The target is a PqqD family protein from Chamaesiphon.

Target sequence: MLILTQKVAVKKDILVQDMGGELVLLNLASEEYFGLDDIGNVMWSCLKESDSLQSAYDRLLERFDVSPEVLKQDFLNLVAQFVEHDLVEVTNP

Starting nanobody, with residues numbered sequentially along the chain: QVQLQESGGGLVQAGGSLRLSCAASGSISDVARSGWYRQAPGKEREFVAAIYKGGLTGYADSVKGRFTISRDNAKNTVYLQMNSLKPEDTAVYYCAVRKSLVLPDDYWGQGTQVTVSS

Computed backbone of the complex, before any changes:
Amino acid sequence: MLILTQKVAVKKDILVQDMGGELVLLNLASEEYFGLDDIGNVMWSCLKESDSLQSAYDRLLERFDVSPEVLKQDFLNLVAQFVEHDLVEVTNP
Amino acid sequence: QVQLQESGGGLVQAGGSLRLSCAASGSISDVARSGWYRQAPGKEREFVAAIYKGGLTGYADSVKGRFTISRDNAKNTVYLQMNSLKPEDTAVYYCAVRKSLVLPDDYWGQGTQVTVSS
Repeated sequence: MLILTQKVAVKKDILVQDMGGELVLLNLASEEYFGLDDIGNVMWSCLKESDSLQSAYDRLLERFDVSPEVLKQDFLNLVAQFVEHDLVEVTNP
Repeated sequence: QVQLQESGGGLVQAGGSLRLSCAASGSISDVARSGWYRQAPGKEREFVAAIYKGGLTGYADSVKGRFTISRDNAKNTVYLQMNSLKPEDTAVYYCAVRKSLVLPDDYWGQGTQVTVSS
């Protein structure tokens, strides 16, 4: 279970190509391809700029006109999938 | 396994509205993302709108403010309300769902034609 106080870092070995607002990601270690839509692209960018899930979430609250609880649920779900596919690391502070 | 059926397409005058429906054969409450795409003749298929499991929505710039995606989990149905339609919105519209936000493994409907006359 992810919580917002955890630290986050994007993995080094991820090649990223922006395809008109959507991202194609290649994890060089696993040789797997991933795709993010424009929502996922914004979330990925906020994670790259942030040291913690809370910091990324706070930035996302400024960009989306949505209830905080809806944003939190969808954000943490996406982060969990990034961790599952070795695209980000999440650690305790 | 999800099977998807689009409906609600048709011919409409510019400035008009249509509501597309996408009925799913299985529960869509657990899919990570539902969305709409479109493809005009001779063009690549393009993203239109998506809704995430928790309710977060996103739209292509070309449709923002005119189109609204929504979802009714009890009916296993995703909707696209299209207002202020323009001739450039003419396309086959496809419903798609993903079980993962990151894997490019969508389940697709067969499409419904939308034609906007000037």

The structures and binding changes described here are computed predictions, not experimental observations.

The first variant combines Gly55Thr in CDR2 with Leu101Phe in CDR3, and is a much poorer predicted binder. In the parent, the backbone of Gly55 hydrogen-bonds to target Asp74, while Leu101 rests against target Leu78 and Gln81. Both substitutions add bulk and could crowd those contacts, but the variant has no reliable pose to show which matters.

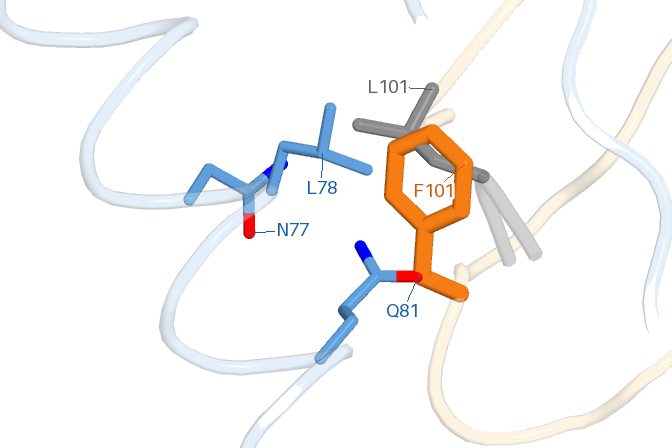
Leu101Phe overlaid on the parent's pose near target Asn77, Leu78 and Gln81, with the old side chain gray, the new one orange and target residues blue. In every panel, a dashed line is a polar contact in that particular model; only those that persist from model to model count as bonds in the text.

Leu101Gln on its own gives a predicted loss. The glutamine still touches target Leu78 and hydrogen-bonds to its backbone, but gives up leucine's contacts with target Gln81. Binder Arg98 also loses its hydrogen bond to target Gly35. A polar amide seems a weak replacement for leucine beside this partly hydrophobic helix.

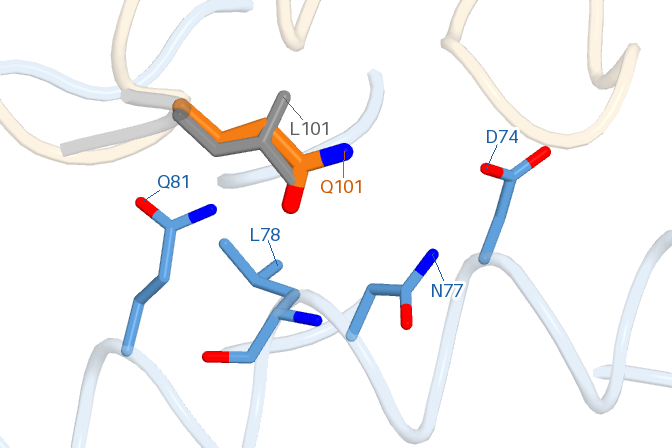
Leu101Gln beside target Asp74, Asn77, Leu78 and Gln81.

Pairing Tyr52Ser in CDR2 with Leu103Asp in CDR3 is expected to reduce affinity sharply. The parent's Tyr52 hydrogen-bonds to target Asp37 and the backbone of Gly40, and lies against Ile39 and Asp74, a span that serine probably cannot cover. Aspartate, meanwhile, puts a charge where Leu103 meets target Phe34 and His85. No dependable pose emerges, and either change could be responsible.

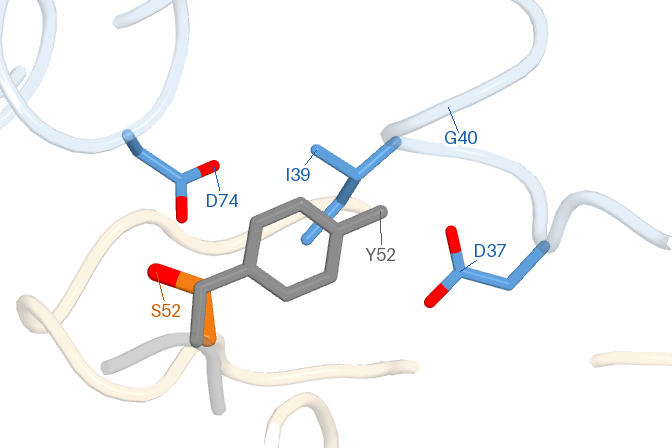
Tyr52Ser with target Asp37, Ile39, Gly40 and Asp74.

Gly54Met, a single substitution in CDR2, brings a large predicted loss. The glycine sits close enough to target Asp74 to hydrogen-bond through its backbone. Methionine may crowd that approach or disfavor a loop shape that glycine adopts easily, though the model cannot place this variant with any certainty.

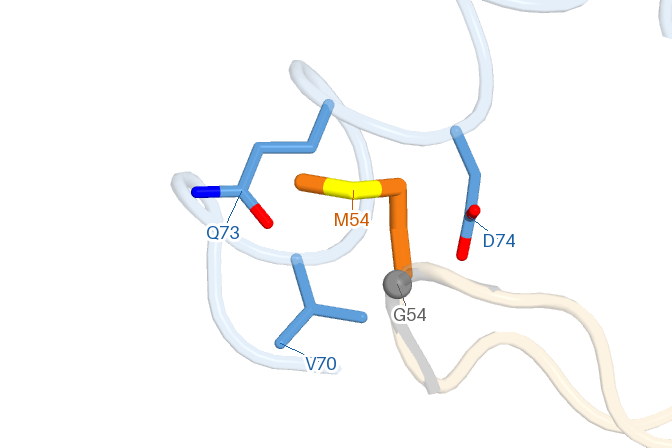
Gly54Met overlaid on the parent's pose near target Val70, Gln73 and Asp74.

With Ala32Leu in CDR1 and Lys53Ser in CDR2, the nanobody is a better predicted binder. Lys53 only grazed target Asp74, whereas serine hydrogen-bonds to both Asp74 and Asn77, suggesting that a short polar group fits this spot well. Leu32 merely brushes target Leu78, much as alanine brushed Gln81. Elsewhere, binder Leu101 gains packing against target Phe34, Leu36 and Phe82, while binder Leu56 loses Leu71. The serine is the more visible change, but its effect is not isolated. Both substitutions pass into the new parent.

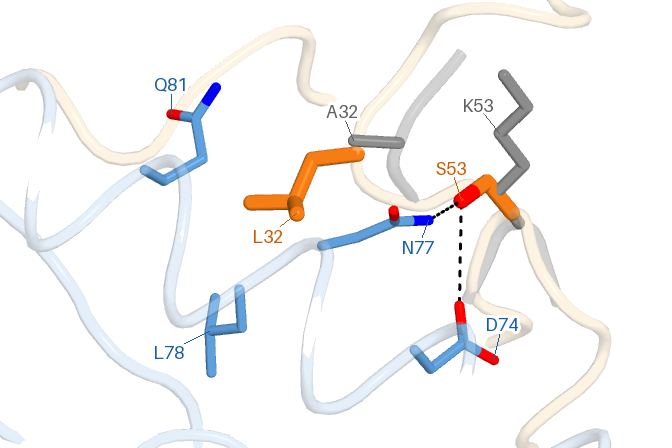
Lys53Ser and Ala32Leu near target Asp74, Asn77, Leu78 and Gln81.

Ser53Arg together with Leu103Ile produces a steep predicted loss. Arginine might seem a natural partner for target Asp74, but its length could disrupt the close hydrogen bonding that serine provides. Isoleucine branches next to the backbone, where this parent's Leu103 pairs with target Tyr33 and nestles against Val24, Phe34 and Gly35. Without a trustworthy pose, both explanations remain guesses.

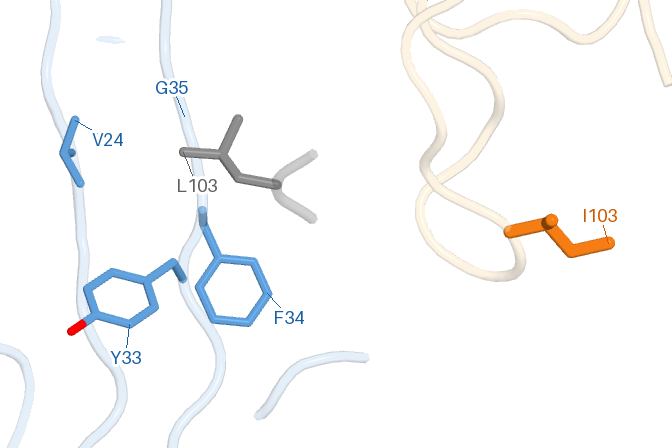
Leu103Ile overlaid on the parent's pose near target Val24, Tyr33, Phe34 and Gly35.

Gly58Ser in CDR2 and Val102Ile in CDR3 are jointly expected to enhance affinity. Where glycine hardly reached target Ile39, serine packs against it and hydrogen-bonds to Asp38. Isoleucine keeps valine's contacts with target Phe34 and His85, perhaps filling the space beside those rings more fully. Binder Leu32 also settles against target Leu78. Either substitution may contribute, and both are carried forward.

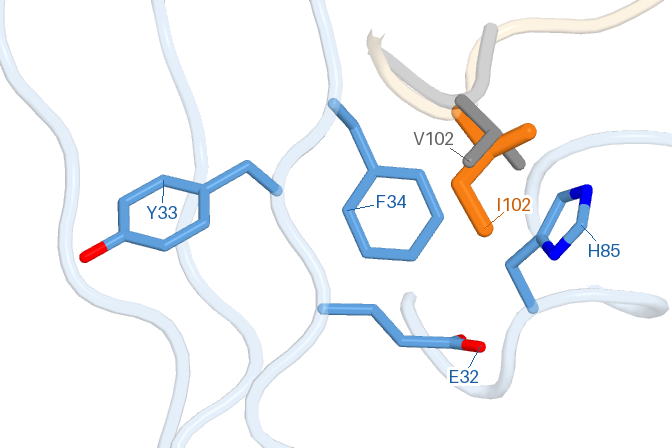
Val102Ile beside target Glu32, Tyr33, Phe34 and His85.

The variant carrying Gly54Val and the CDR3 substitution Lys99Val is a poorer predicted binder. Val54 keeps the backbone hydrogen bond to target Asp74 and adds packing against Val70, Gln73 and Asp74, so a side chain can fit here. Position 99 barely reaches target Gln81 with either residue, and binder Leu101 loses its backbone hydrogen bond to that glutamine. The added packing may come at a cost in loop strain, but the contacts do not settle it.

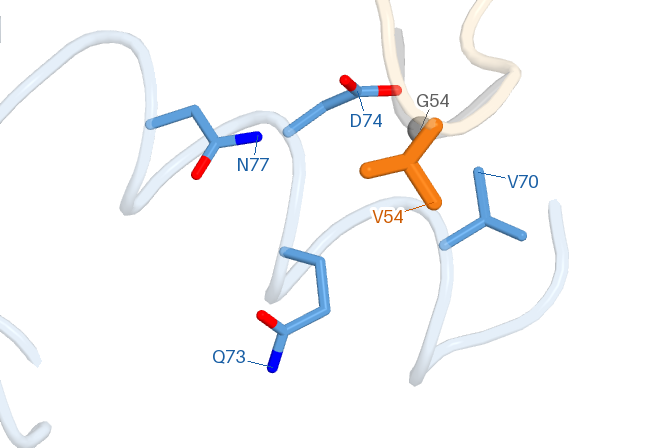
Gly54Val against target Val70, Gln73, Asp74 and Asn77.

Combining Leu56Ile in CDR2 with Leu101Trp leads to a large predicted loss. The parent's Leu56 reaches into a hydrophobic patch formed by target Ile39, Phe64, Val66, Val70 and Leu71. Isoleucine keeps only Leu71 from that patch, along with its Asp74 contacts, so the position of the branch appears to matter. Trp101 retains much of leucine's packing, but loses target Phe82 and the backbone pairing with Gly35. The damage could come from either loop.

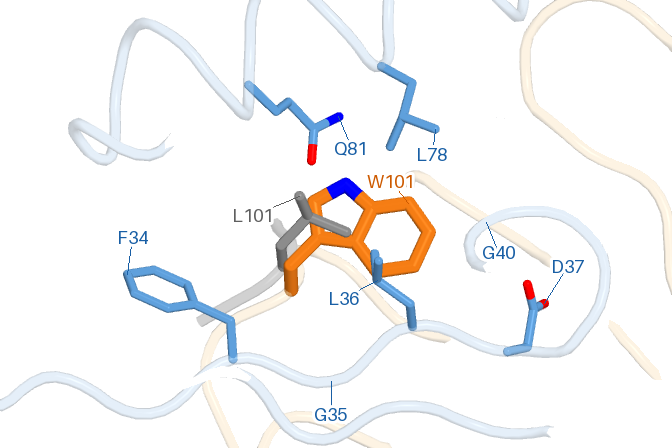
Leu101Trp among target Phe34, Gly35, Leu36, Asp37, Gly40, Leu78 and Gln81.

Leu32Gln alone yields a predicted gain. It trades packing on target Leu78 for hydrogen bonds to Asn77 and Gln81, whose amides are good partners for another amide. CDR3 adjusts as well: Ser100 hydrogen-bonds to target Gln81, and Ile102 pairs with the backbone of Gly35 and packs against Leu36. Some contacts go, including the backbone bond from binder Ser53 to target Asp74 and the bond from binder Arg98 to Gly35. On balance, this face of the target helix seems to prefer a polar neighbor, and Gln32 joins the parent.

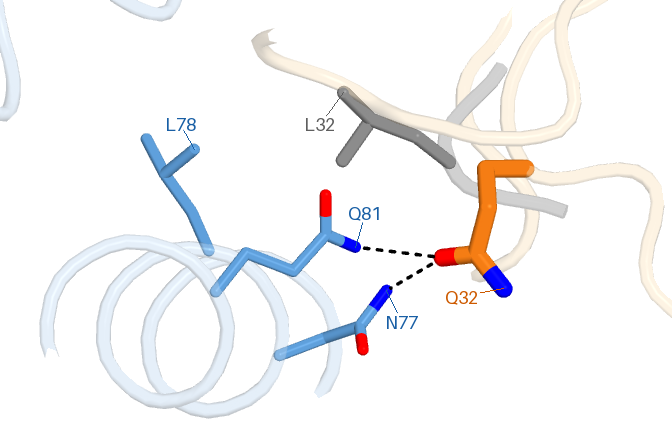
Leu32Gln next to target Asn77, Leu78 and Gln81.

Leu101Tyr with Ile102Thr makes a far poorer predicted binder. The parent's Ile102 sits among target Phe34, Leu36, Gln81, Phe82 and His85, but the smaller, more polar threonine touches only Phe34. The backbone pairing with target Gly35 shifts from position 102 to Tyr101, and binder Gln32 loses its hydrogen bonds. Together, the substitutions appear to reseat CDR3 and leave a hydrophobic site poorly filled.

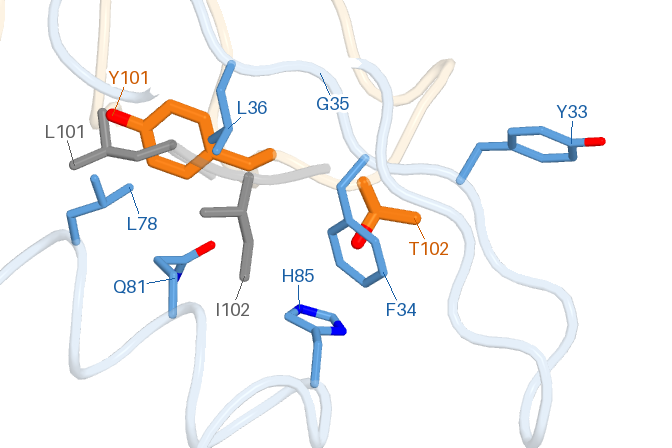
Ile102Thr and Leu101Tyr near target Tyr33, Phe34, Gly35, Leu36, Leu78, Gln81 and His85, with the old binder overlaid on the new pose.

When Ile102Thr is paired with Gly54Tyr, the predicted loss is again large. This time there is no credible pose to inspect. Tyrosine puts a big ring where glycine approaches target Asp74, and threonine brings a hydroxyl into the largely nonpolar site around target Phe34 and Phe82. Each is a plausible liability, and their effects cannot be separated.

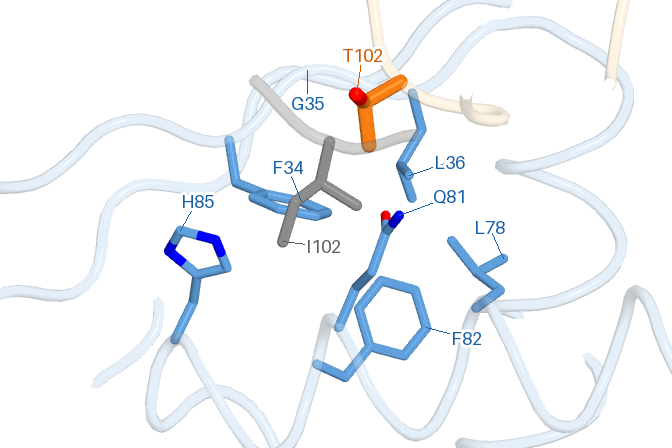
Ile102Thr with target Phe34, Gly35, Leu36, Leu78, Gln81, Phe82 and His85.

Ser58Arg is expected to reduce affinity substantially. The contacts look attractive: arginine replaces serine's hydrogen bond to target Asp38 with salt bridges to Glu22, Asp37 and Asp38, and still touches Ile39. However, binder Tyr52 loses its packing on target Asp37, and binder Leu56 loses Phe64. The long side chain may disturb its CDR2 neighbors, and charged groups pay a price for shedding water, but the contacts alone do not explain so large a drop.

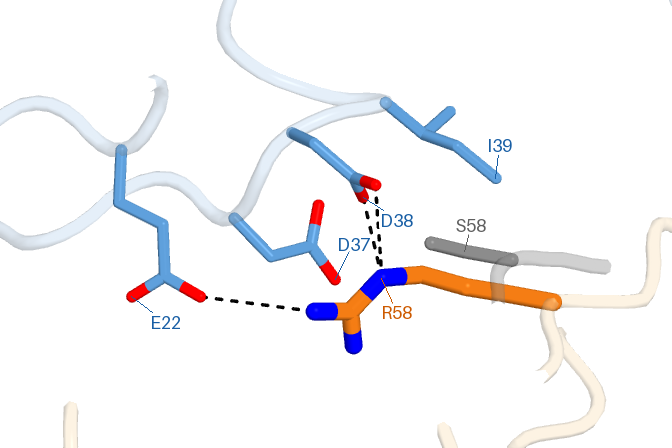
Ser58Arg near target Glu22, Asp37, Asp38 and Ile39.

Ile102Leu, which only moves a methyl branch, results in a predicted loss. Leucine preserves the backbone pairing with target Gly35 and most of the packing, but no longer reaches Leu36. Binder Ser100 loses its hydrogen bond to target Gln81, and binder Leu56 slips off Phe64. With size and hydrophobicity nearly unchanged, shape is the likely reason, and isoleucine's preference for an extended backbone may also help beside the target strand.

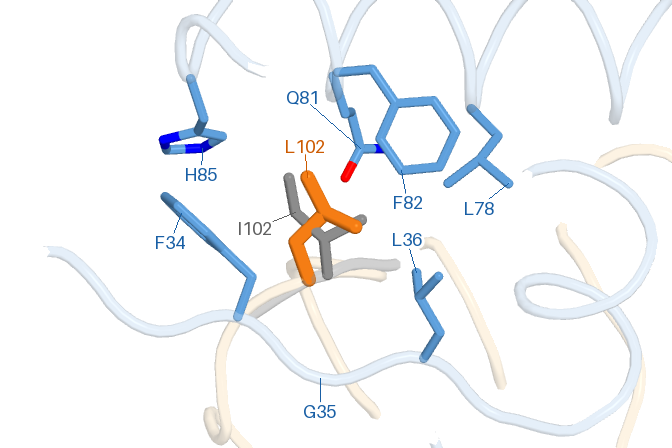
Ile102Leu among target Phe34, Gly35, Leu36, Leu78, Gln81, Phe82 and His85.

Introducing Arg33Tyr in CDR1 alongside Leu56Tyr gives a much poorer predicted binder. Neutral tyrosine cannot reproduce the salt bridge between Arg33 and target Asp37. At position 56, its rigid ring may fit badly where leucine lies against target Ile39, Phe64 and Leu71. The model finds no convincing pose, so neither substitution can be singled out.

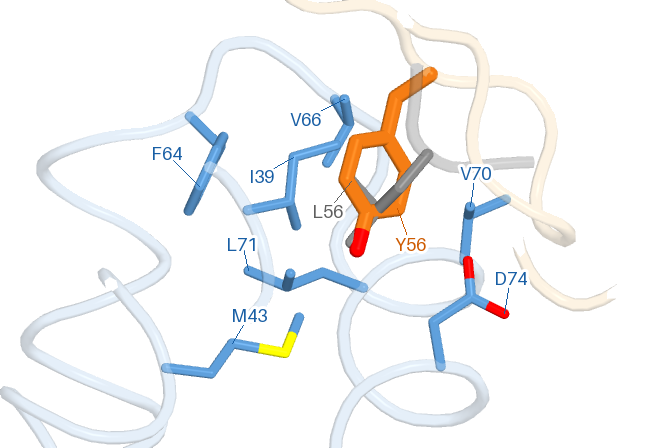
Leu56Tyr with target Ile39, Met43, Phe64, Val66, Val70, Leu71 and Asp74.

Gln32Leu plus Lys99Tyr is expected to reduce affinity. Restoring leucine exchanges the hydrogen bonds to target Asn77 and Gln81 for packing on Leu78 and Gln81. Tyr99 only skims target Gln81, where lysine had no lasting contact. Binder Ser53 and Arg98 recover hydrogen bonds, but Ile102 loses its hold on target Gly35, Leu36 and Gln81. This agrees with the earlier preference for glutamine at position 32, although the tyrosine may play a part.

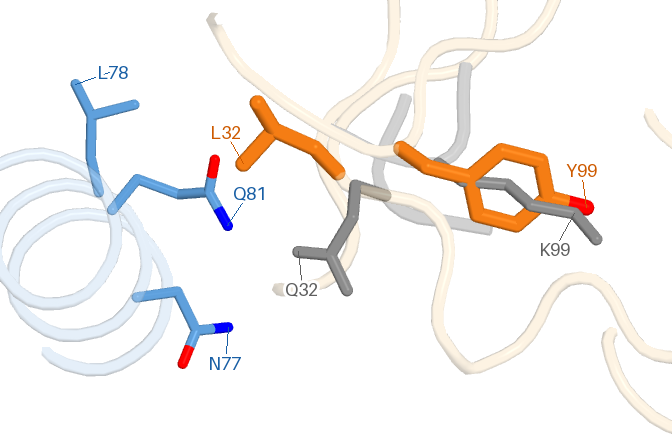
Gln32Leu and Lys99Tyr near target Asn77, Leu78 and Gln81.

Leu101Trp combined with Ile102Val gives a predicted loss. Trp101 takes over the backbone pairing with target Gly35 and packs against Leu36, while Val102 retains only Phe34 and His85. Binder Gln32, Ser100 and position 101 all lose their hydrogen bonds to target Gln81, though binder Leu103 gains a backbone bond to Tyr33. The shift resembles the one with Tyr101, suggesting that a large ring followed by a smaller residue seats the loop less well.

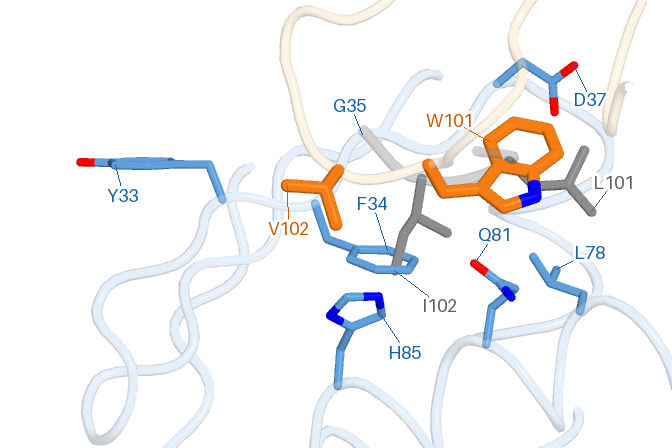
Ile102Val and Leu101Trp near target Tyr33, Phe34, Gly35, Asp37, Leu78, Gln81 and His85, with the old binder overlaid on the new pose.

The best design overall carries Ala32Gln, Lys53Ser, Gly58Ser and Val102Ile. It is a far better predicted binder than the starting nanobody, and its interface is modelled with confidence.

Final sequence: QVQLQESGGGLVQAGGSLRLSCAASGSISDVQRSGWYRQAPGKEREFVAAIYSGGLTSYADSVKGRFTISRDNAKNTVYLQMNSLKPEDTAVYYCAVRKSLILPDDYWGQGTQVTVSS

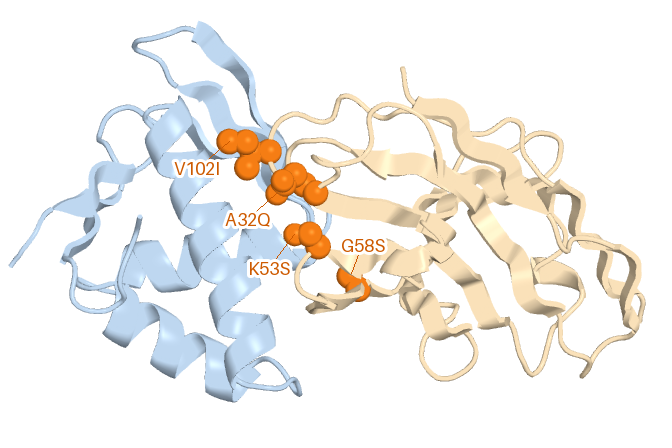
The final complex, with the target pale blue, the binder pale orange and side chains that differ from the start shown as orange spheres.

The predictions favor well-shaped aliphatic side chains at the target's hydrophobic sites. In CDR2, Leu56 covers the patch around target Ile39, Phe64 and Leu71. In CDR3, Ile102 fills the site between target Phe34, Leu36, Phe82 and His85 while pairing with the backbone of Gly35, flanked by Leu101 and Leu103.

Around those sites, the model favors polar partners: binder Gln32 for target Asn77 and Gln81, Ser100 for Gln81, Ser58 for Asp38, and Arg33 and Tyr52 for Asp37. Glycines at binder positions 54 and 55 bring the backbone close to target Asp74. Serine at 53 belongs to an improved pair, though its hydrogen bonds do not persist in the final model. Several of these preferences rest on paired substitutions or on contacts alone, and are correspondingly less certain.

The predictions argue against bulk at binder position 54, glutamine or aromatic rings at 101, and leucine or threonine at 102. They also discourage adding arginine just because the nearby target surface is acidic: at position 58, a small serine is predicted to bind much better than an arginine that forms salt bridges.